The site on this TIGR02301 family protein from Chromatiaceae poses a mixed chemical problem. Its helices and loops set acidic side chains beside arginines, tyrosines and aliphatic groups, so an antibody Fv must cover greasy surface while finding partners for the charges it buries.

Target sequence: MRRIGLAAGLLLAAALAQAEPLDEQTGQLLVNAVEAAYALDLFNSRCRSDQSGRRTDNLNKELVSRFRMTVLDVQDDLFPEGYYRDAQARMQRDFLARLRAMGGCDGAKQARLRDELTRRYDTAMGEIAARP

Starting Fv: VH: EVKLHQSGAELVNPGASVKISCKAPGYPLTKISLEWVKQRPGHGLEWIGEIPPVNGKTNYNEKFKDKATFTADTSSNTAYMQLSSLTSDDSAVYYCAKGRAKYWGQGTTVTVSS VL: DIELTQSPSSMYASLGERVTITCKASQDISDYLNWFQQKPGKSPKTLIYHTPISKDGVPSRFSGSGSGQDYSLIISSLEFEDMGIYYCLQVISFPYTFGGGTKLELK

Here is the predicted structure of the unmutated complex.
């Protein structure tokens, strides 16, 4: 008799398959979106006196609605740091290093950095919205 | 479902130290943070602090910075909280948690004898 | 530290009744508010993390709502197993802080 216990195990596996695992492609899209929102919000905060965090807030609404995840969940669970505060520290460090290399806020404005960051954000939001 | 497993109940003398453990099977301590919470009867719950992935900075509630010390052992994948200079006020149930308290351990009761 | 004020501190309710428990924060916590249930002698069980997200496996009768400083946990139709103590918890800033709890008892 083959394994009535295997059939019970398959039922348990079916229950586990109803959990919400993210595939690797979707996980990477969420990471990219969080980084794009964070960078644009950092530019606005640092160079335009706008501490609203509006891009991250808008992304958070999409993540909650579509994936039942917060921006902090993505930072905890999908970023290589494994901890949202370390992920944020790295993103801030990377942005500030880029800003310094461009000659600060004045150099970044001359290079039209905000336009690039806005395009990255809009692209990332569009990719999330295109997921079925 | 994350399962957090804590060490068993402790009965300790005033002035001593105690070390309680937390394991998260399937979750390497190099990739997760863990949090600690104190619950005293009649005094509610207090967040003690968190230990980030190994080699990150620990974050203590200022109230507990001289009471609690967090350590981790990657070879056994075990996080620890040590409580020092125990008094009756330290008698409580202590929980480990993960994901900003999304998941909770079963608790460890510490009783400081009078 | 951010103070959380839960109301009521205790209540009686009947099976099938709609139950609402509130949590007011001393400042805007931007939906970084969790709700958990604790039964006597048991560990906490998270119901809602980062309002309004329900944790997987939590019965659909539990819902979280609110924004800014004002949050609610709602049990749409009380069941016998829902007896226990309910807590809110803010996770926006260190130190994370807890509400005082709401004890829910069967009428």
């Amino acid at each position: 008799m083959r394994r009535i216990g295997l059939a019970a195990g398959l039922l348990l596996a079916a229950a586990l398959a109803q959990a919400e695992p993210l595939d690797e492609q979707t996980g990477q899209l969420l990471v990219n979106a969080v980084e794009a929102a964070y960078a644009l919000d950092l530019f606005n905060s640092r160079c335009r006196s706008d501490q609203s965090g509006r891009r991250t807030d808008n992304l958070n609404k999409e993540l909650v609605s579509r994936f039942r995840m917060t921006v902090l969940d993505v930072q905890d669970d999908l970023f290589p740091e494994g901890y949202y505060r370390d992920a944020q520290a790295r993103m801030q460090r990377d942005f500030l290093a880029r800003l310094r290399a461009m000659g600060g806020c004045d150099g970044a404005k001359q290079a039209r950095l905000r336009d690039e960051l806005t395009r990255r954000y809009d692209t990332a939001m569009g990719e999330i919205a295109a997921r079925p | 479902e994350v399962k957090l497993h804590q060490s068993g109940a402790e009965l300790v003398n005033p002035g001593a130290s105690v070390k309680i453990s937390c394991k998260a099977p399937g979750y390497p301590l190099t990739k997760i943070s863990l949090e600690w919470v104190k619950q005293r009867p009649g005094h509610g719950l207090e967040w003690i602090g968190e230990i980030p992935p190994v080699n990150g900075k620990t974050n203590y509630n200022e109230k507990f910075k001289d009471k609690a010390t967090f350590t981790a052992d990657t070879s056994s994948n075990t996080a620890y909280m040590q409580l020092s200079s125990l008094t009756s006020d330290d008698s409580a149930v202590y929980y480990c948690a993960k994901g900003r308290a999304k998941y909770w351990g079963q608790g460890t009761t510490v009783t400081v004898s009078s | 530290d951010i103070e959380l004020t839960q109301s009521p501190s205790s209540m009686y309710a009947s099976l099938g009744e709609r139950v609402t428990i509130t949590c007011k924060a001393s400042q805007d916590i931007s939906d970084y508010l969790n709700w958990f249930q604790q039964k006597p002698g048991k560990s906490p069980k998270t119901l809602i993390y980062h309002t309004p997200i329900s944790k997987d496996g939590v019965p659909s009768r539990f819902s979280g709502s609110g924004s800014g400083q004002d949050y609610s946990l709602i049990i749409s139709s009380l069941e016998f197993e829902d007896m226990g103590i309910y807590y809110c918890l803010q996770v926006i800033s260190f130190p994370y802080t807890f509400g005082g709890g709401t004890k829910l008892e069967l009428k």

All structures and outcomes here are computed, and no affinity has been measured. Numbering is sequential along each chain. Binder residues are marked VH or VL, and unmarked residues belong to the target.

At the start, VH Glu50, Pro52 and Asn59 help surround Tyr83, while VH Arg100 pairs with Asp73 and Asp76. VL lies along Val64, Arg68, Thr70 and Leu72 and also reaches Tyr84 and Arg85. Each candidate is built on, and compared with, the best design so far.

Q: Would VL D56Y make the binder better?

A: Probably not; it looks worse. VL Asp56, in CDR-L2, grazes Arg68, and with tyrosine there the complex cannot be placed reliably. An acid may suit that positive neighbour better than a neutral ring does.

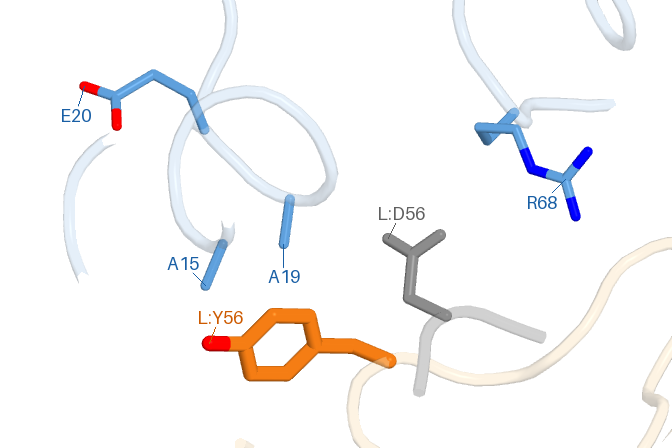
VL D56Y near Arg68 and Glu20, with the old side chain gray, the new one orange and target residues blue. These views use one predicted model apiece and draw its polar contacts as dashes; the text goes by what most predictions agree on, which may be fewer bonds.

Q: What is the binding consequence of VL F94L/Y96W?

A: Predicted binding is about the same, and the pair is left behind. In CDR-L3, leucine rests against Arg85 as phenylalanine did. Tryptophan lacks the tyrosine's hydroxyl and trades a hydrogen bond to Tyr84 for packing, which suggests that this bond is replaceable.

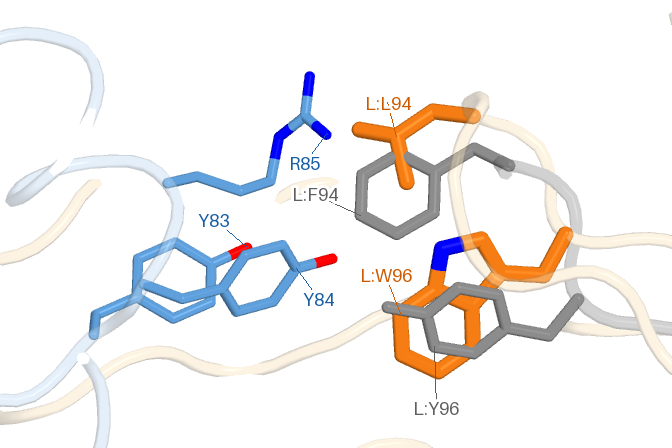
VL F94L/Y96W with Tyr83, Tyr84 and Arg85.

Q: Is binding enhanced by VH K31E together with VL H50D?

A: No, it is predicted to be greatly diminished. VH Lys31 in CDR-H1 skims Gly82, and VL His50 in CDR-L2 leans on Thr70. The candidate has no dependable binding geometry. Two new acids may be repelled by this aspartate-rich site, though neither can be blamed alone.

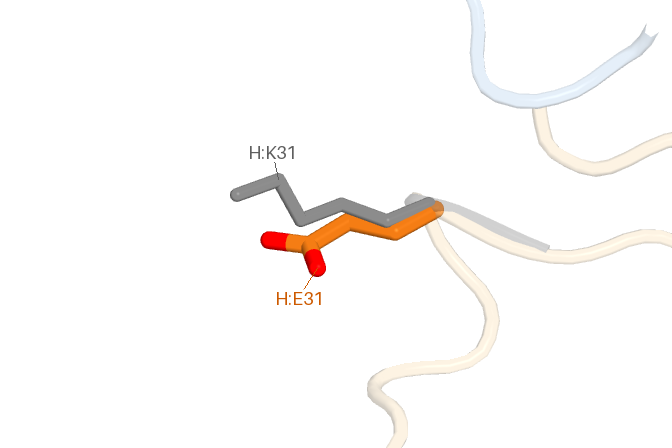
VH K31E laid onto the earlier pose, with no target residue close enough to draw.

Q: Could VH R100M cost the binder some of its grip?

A: Yes, the predicted grip loosens. VH Arg100, in CDR-H3, lies against Leu72 and Tyr84 and forms salt bridges with Asp73 and Asp76. Methionine offers a long, greasy chain but no charge, which may be why no clear pose emerges.

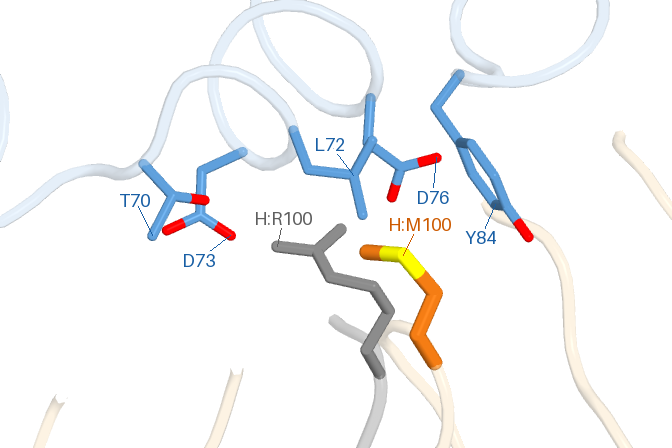
VH R100M with Leu72, Asp73, Asp76 and Tyr84.

Q: Would VH K31Q improve the binder?

A: Probably not; it looks worse, and its position on the target is uncertain. Glutamine is long and polar but neutral. The lysine's faint touch on Gly82 explains little, so its charge may be what counts.

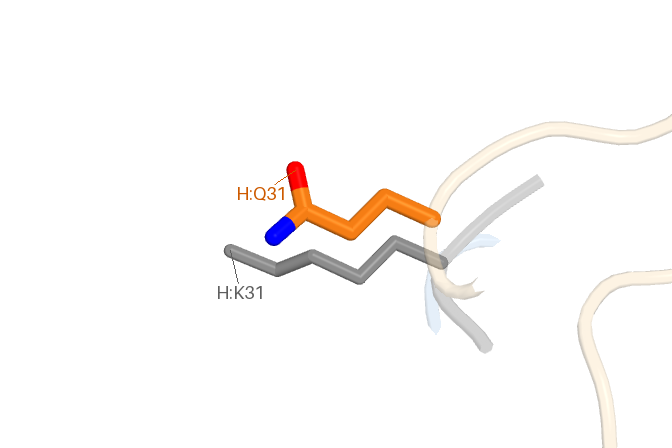
VH K31Q, with no target residue close enough to draw.

Q: How does VH P28T affect binding?

A: Predicted binding is unaltered, and the replacement is not kept. Neither proline nor threonine makes lasting contact with the target from this CDR-H1 position.

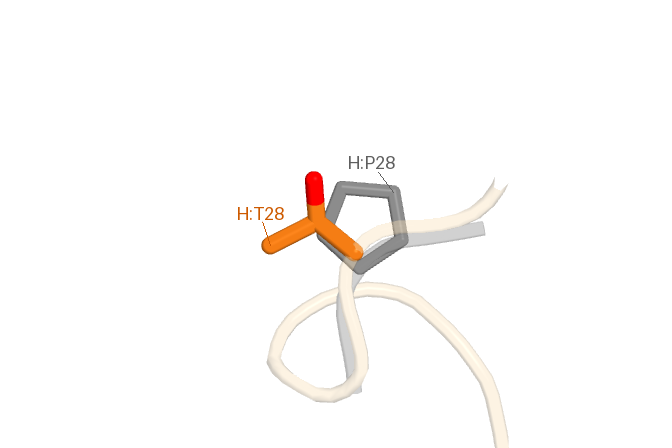
VH P28T, with the old binder laid onto the new pose and no target residue in range.

Q: Is binding enhanced by VH K31S?

A: No, it is predicted to be diminished. Small, neutral serine also leaves the pose unresolved. Every replacement tried for VH Lys31 removes a positive charge, so attraction to the acidic site is a plausible role for it.

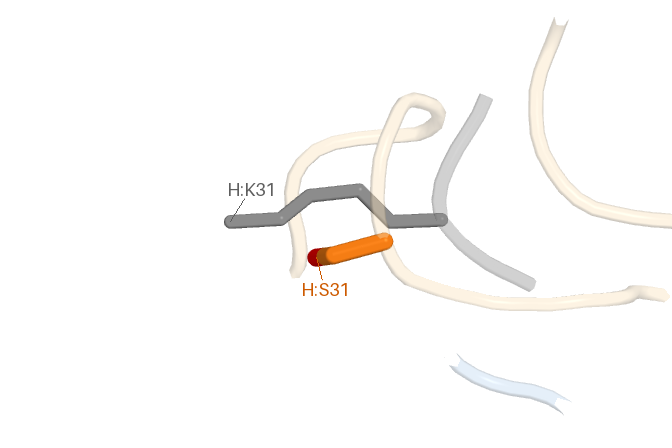
VH K31S, with no target residue near enough to show.

Q: Could VL P52V weaken the grip?

A: No, the predicted grip tightens greatly, and this becomes the best design so far. The CDR-L2 proline has no stable contact, whereas valine just reaches Val64, and VL His50 gains a hydrogen bond to Asn60. So light a touch hardly explains the gain; removing proline's backbone constraint may let the loop settle better.

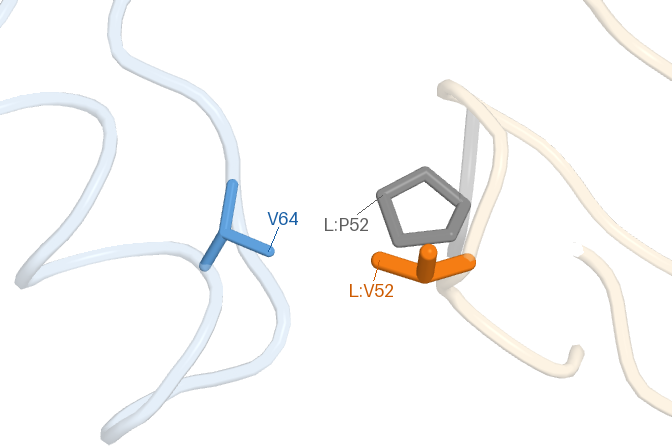
VL P52V beside Val64.

Q: Would VL S30K make the binder better?

A: Probably not; it looks unchanged, so serine stays. The CDR-L1 serine makes no consistent contact, while lysine forms a salt bridge with Asp57. At the rim of the site, that pairing may only repay the cost of displacing water.

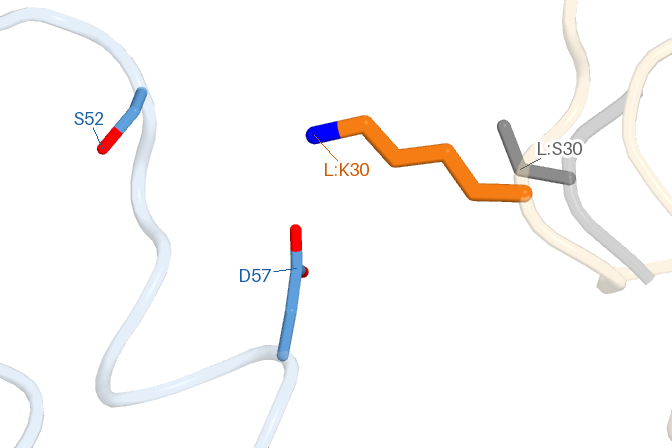
VL S30K with Ser52 and Asp57.

Q: What does VH I32N/N55S do to binding?

A: Predicted binding is enhanced, and both replacements are carried forward. In CDR-H1, isoleucine only brushes Gly82, but asparagine packs against Asp76, hydrogen-bonds to it and makes a backbone-to-backbone bond with Gly82. In CDR-H2, serine bonds to Asp86, where asparagine had no regular partner.

VH Tyr27 also gains a bond to Asp77, while VH Pro53 leaves Tyr83. Hydrogen-bond donors appear to suit these carboxylates, although the credit cannot be divided between the two replacements.

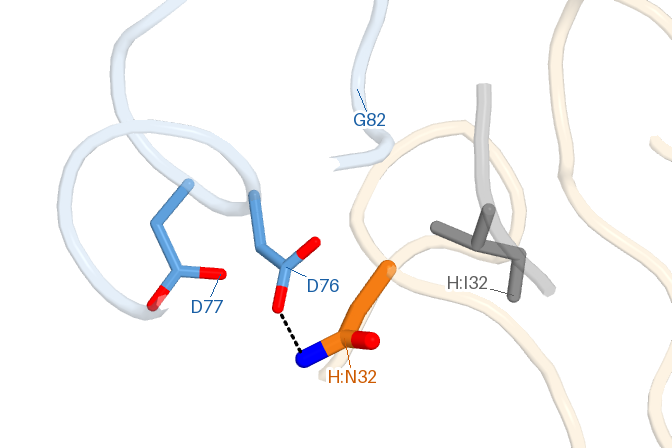
VH I32N with Asp76, Asp77 and Gly82.

Q: Is binding enhanced by VH P52K?

A: No, it is predicted to be sharply diminished. Lysine packs against Tyr83 as the CDR-H2 proline does, and VH Lys31 gains a bond to the Asp77 backbone, but VH Ser55 loses its bond to Asp86. Proline may hold the loop in the shape that this bond needs.

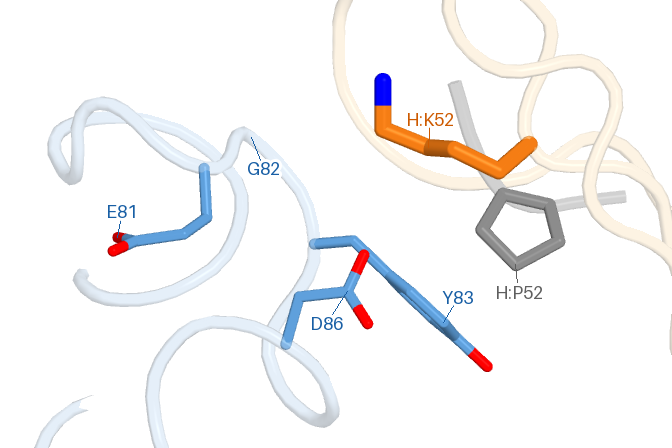
VH P52K with Glu81, Gly82, Tyr83 and Asp86.

Q: Could VH P52I cost the binder some grip?

A: Yes, the modelled grip loosens. Isoleucine keeps the Tyr83 contact, yet the bond from VH Ser55 to Asp86 again disappears, and VH Arg100 comes away from Leu72. Since both charged and greasy replacements fall short, proline's compact, rigid ring seems to matter.

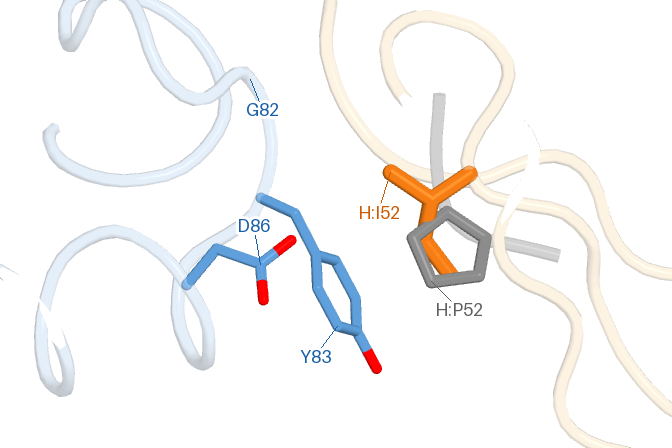
VH P52I with Gly82, Tyr83 and Asp86.

Q: Would VH K102Q make the binder better?

A: Probably, yes, and it becomes the best design so far. The CDR-H3 lysine forms a salt bridge with Asp73, which glutamine scarcely reaches. VL Tyr49, in the framework, now packs against Asp73 and bonds to it, giving up its bond to the Arg68 backbone. With VH Arg100 already supplying a charge, Asp73 may be better served by the tyrosine than by a second cation.

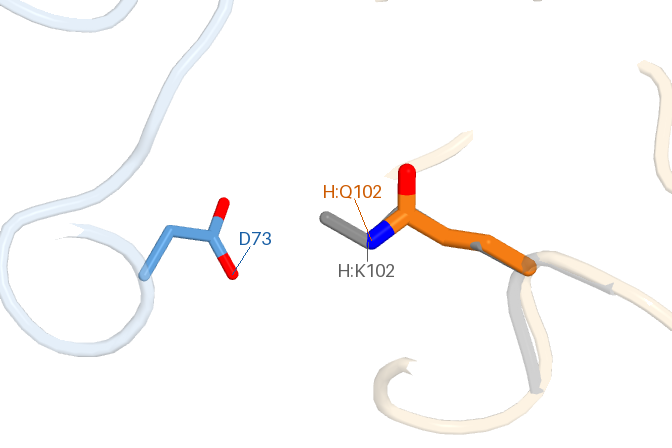
VH K102Q beside Asp73, with the old binder laid onto the new pose.

Q: What is the binding consequence of VL H50L?

A: Predicted binding is greatly reduced. Leucine keeps the packing against Thr70 but cannot make histidine's hydrogen bond to Asn60. The Fv shifts, and new contacts with Glu81, Gly82 and Tyr84 come as VH Tyr27 and VH Lys31 lose Asp77. The histidine's bond may help orient the whole binder.

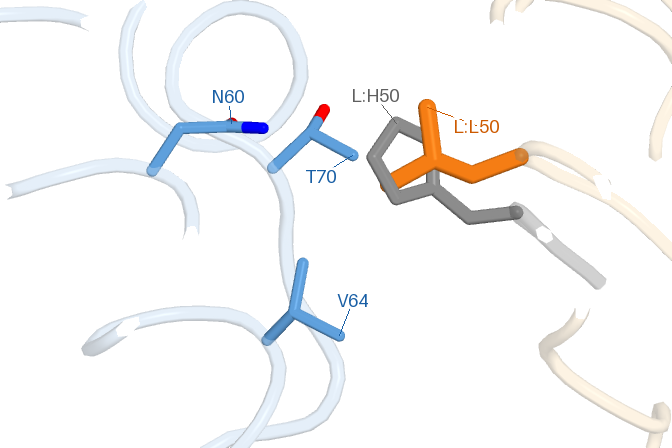
VL H50L with Asn60, Val64 and Thr70.

Q: Is binding enhanced by VH R100F?

A: No, it is predicted to fall steeply, and no trustworthy pose remains. A ring might cover Leu72 as arginine does, but it cannot pair with Asp73 and Asp76. As with methionine, the missing charge is the likely cause.

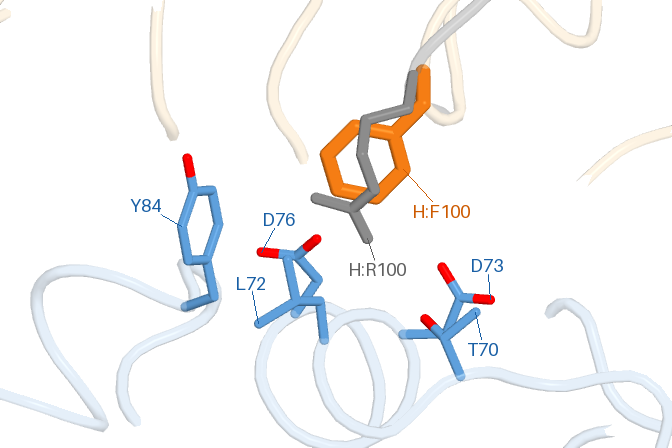
VH R100F laid onto the earlier pose, with Leu72, Asp73, Asp76 and Tyr84.

Q: Could VH N32T loosen the grip?

A: Yes, it is predicted to loosen. Threonine keeps none of asparagine's contacts with Asp76 and Gly82. The Fv moves, gaining a bond from VL Tyr96 to Tyr84 but losing the CDR-H1 contacts with Asp77. Threonine branches close to the backbone, like the original isoleucine, and may lack the amide's fit and reach.

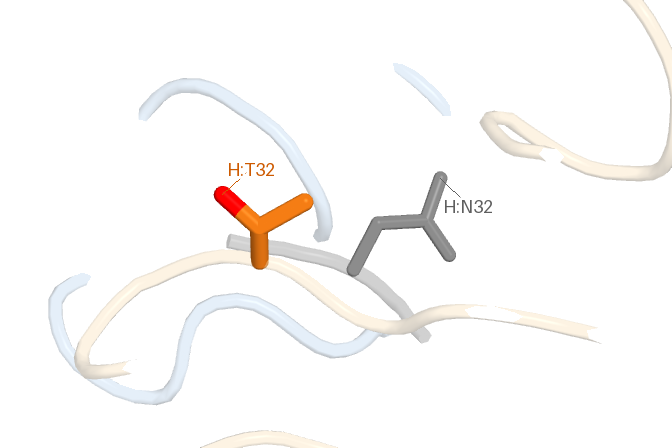
VH N32T, with the old binder laid onto the new pose and no target residue in range.

Q: Would VL K55Y improve the binder?

A: Probably not; it looks far worse. The CDR-L2 lysine only grazes Arg68, and tyrosine finds no lasting partner. The pose changes, and VH Tyr27 and VH Lys31 lose Asp77. The local contacts do not explain so large an effect.

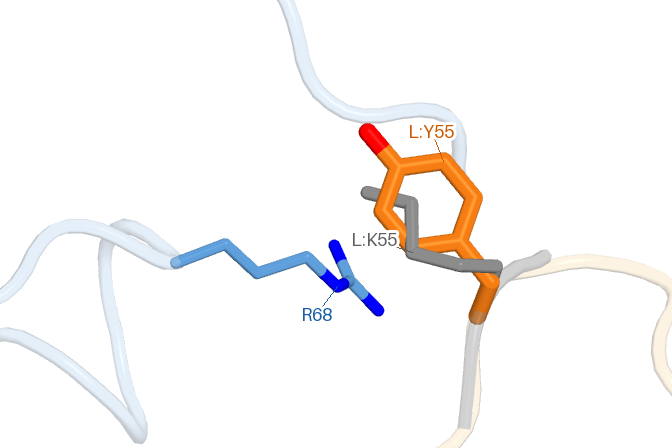
VL K55Y near Arg68, with the old binder laid onto the new pose.

The best design overall combines VL P52V with VH I32N/N55S/K102Q. It is predicted to bind far better than the starting Fv, with a confidently modelled interface.

Final Fv: VH: EVKLHQSGAELVNPGASVKISCKAPGYPLTKNSLEWVKQRPGHGLEWIGEIPPVSGKTNYNEKFKDKATFTADTSSNTAYMQLSSLTSDDSAVYYCAKGRAQYWGQGTTVTVSS VL: DIELTQSPSSMYASLGERVTITCKASQDISDYLNWFQQKPGKSPKTLIYHTVISKDGVPSRFSGSGSGQDYSLIISSLEFEDMGIYYCLQVISFPYTFGGGTKLELK

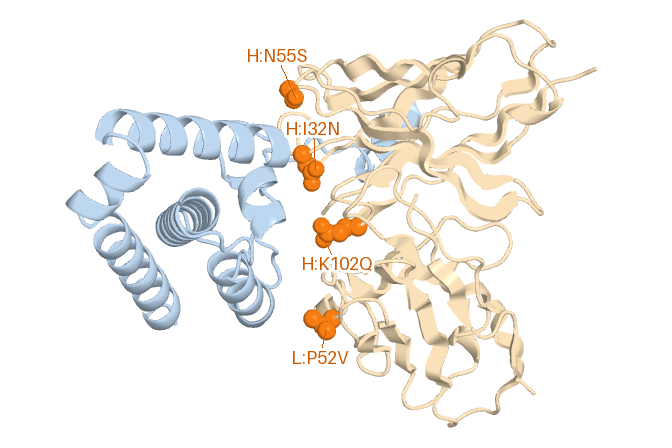
The final complex, with the target pale blue, the binder pale orange and the changed side chains as orange spheres.

Against this target, the predictions favor positive charges and hydrogen-bond donors facing the aspartates. VH Arg100 pairs with Asp73 and Asp76, supported by VL Tyr49 and VH Asn32. VH Tyr27 and VH Lys31 meet Asp77, while VH Ser55 and VH Lys57 meet Asp86. Tyr83 sits against the rigid VH Pro52 and bonds to VH Glu50 and VH Asn59.

In CDR-L2, they favor histidine at VL 50 for Asn60 and Thr70, valine over proline at VL 52 beside Val64, lysine at VL 55, and an acid at VL 56 to pair with Arg68.

They disfavor hydrophobic replacements at VH 100 or VL 50, tyrosine at VL 55 or VL 56, branched side chains at VH 32, and losing VH Lys31 or VH Pro52. They also caution against adding charge for its own sake: a new salt bridge from VL 30 brings no predicted gain, and the design improves when VH 102 gives one up.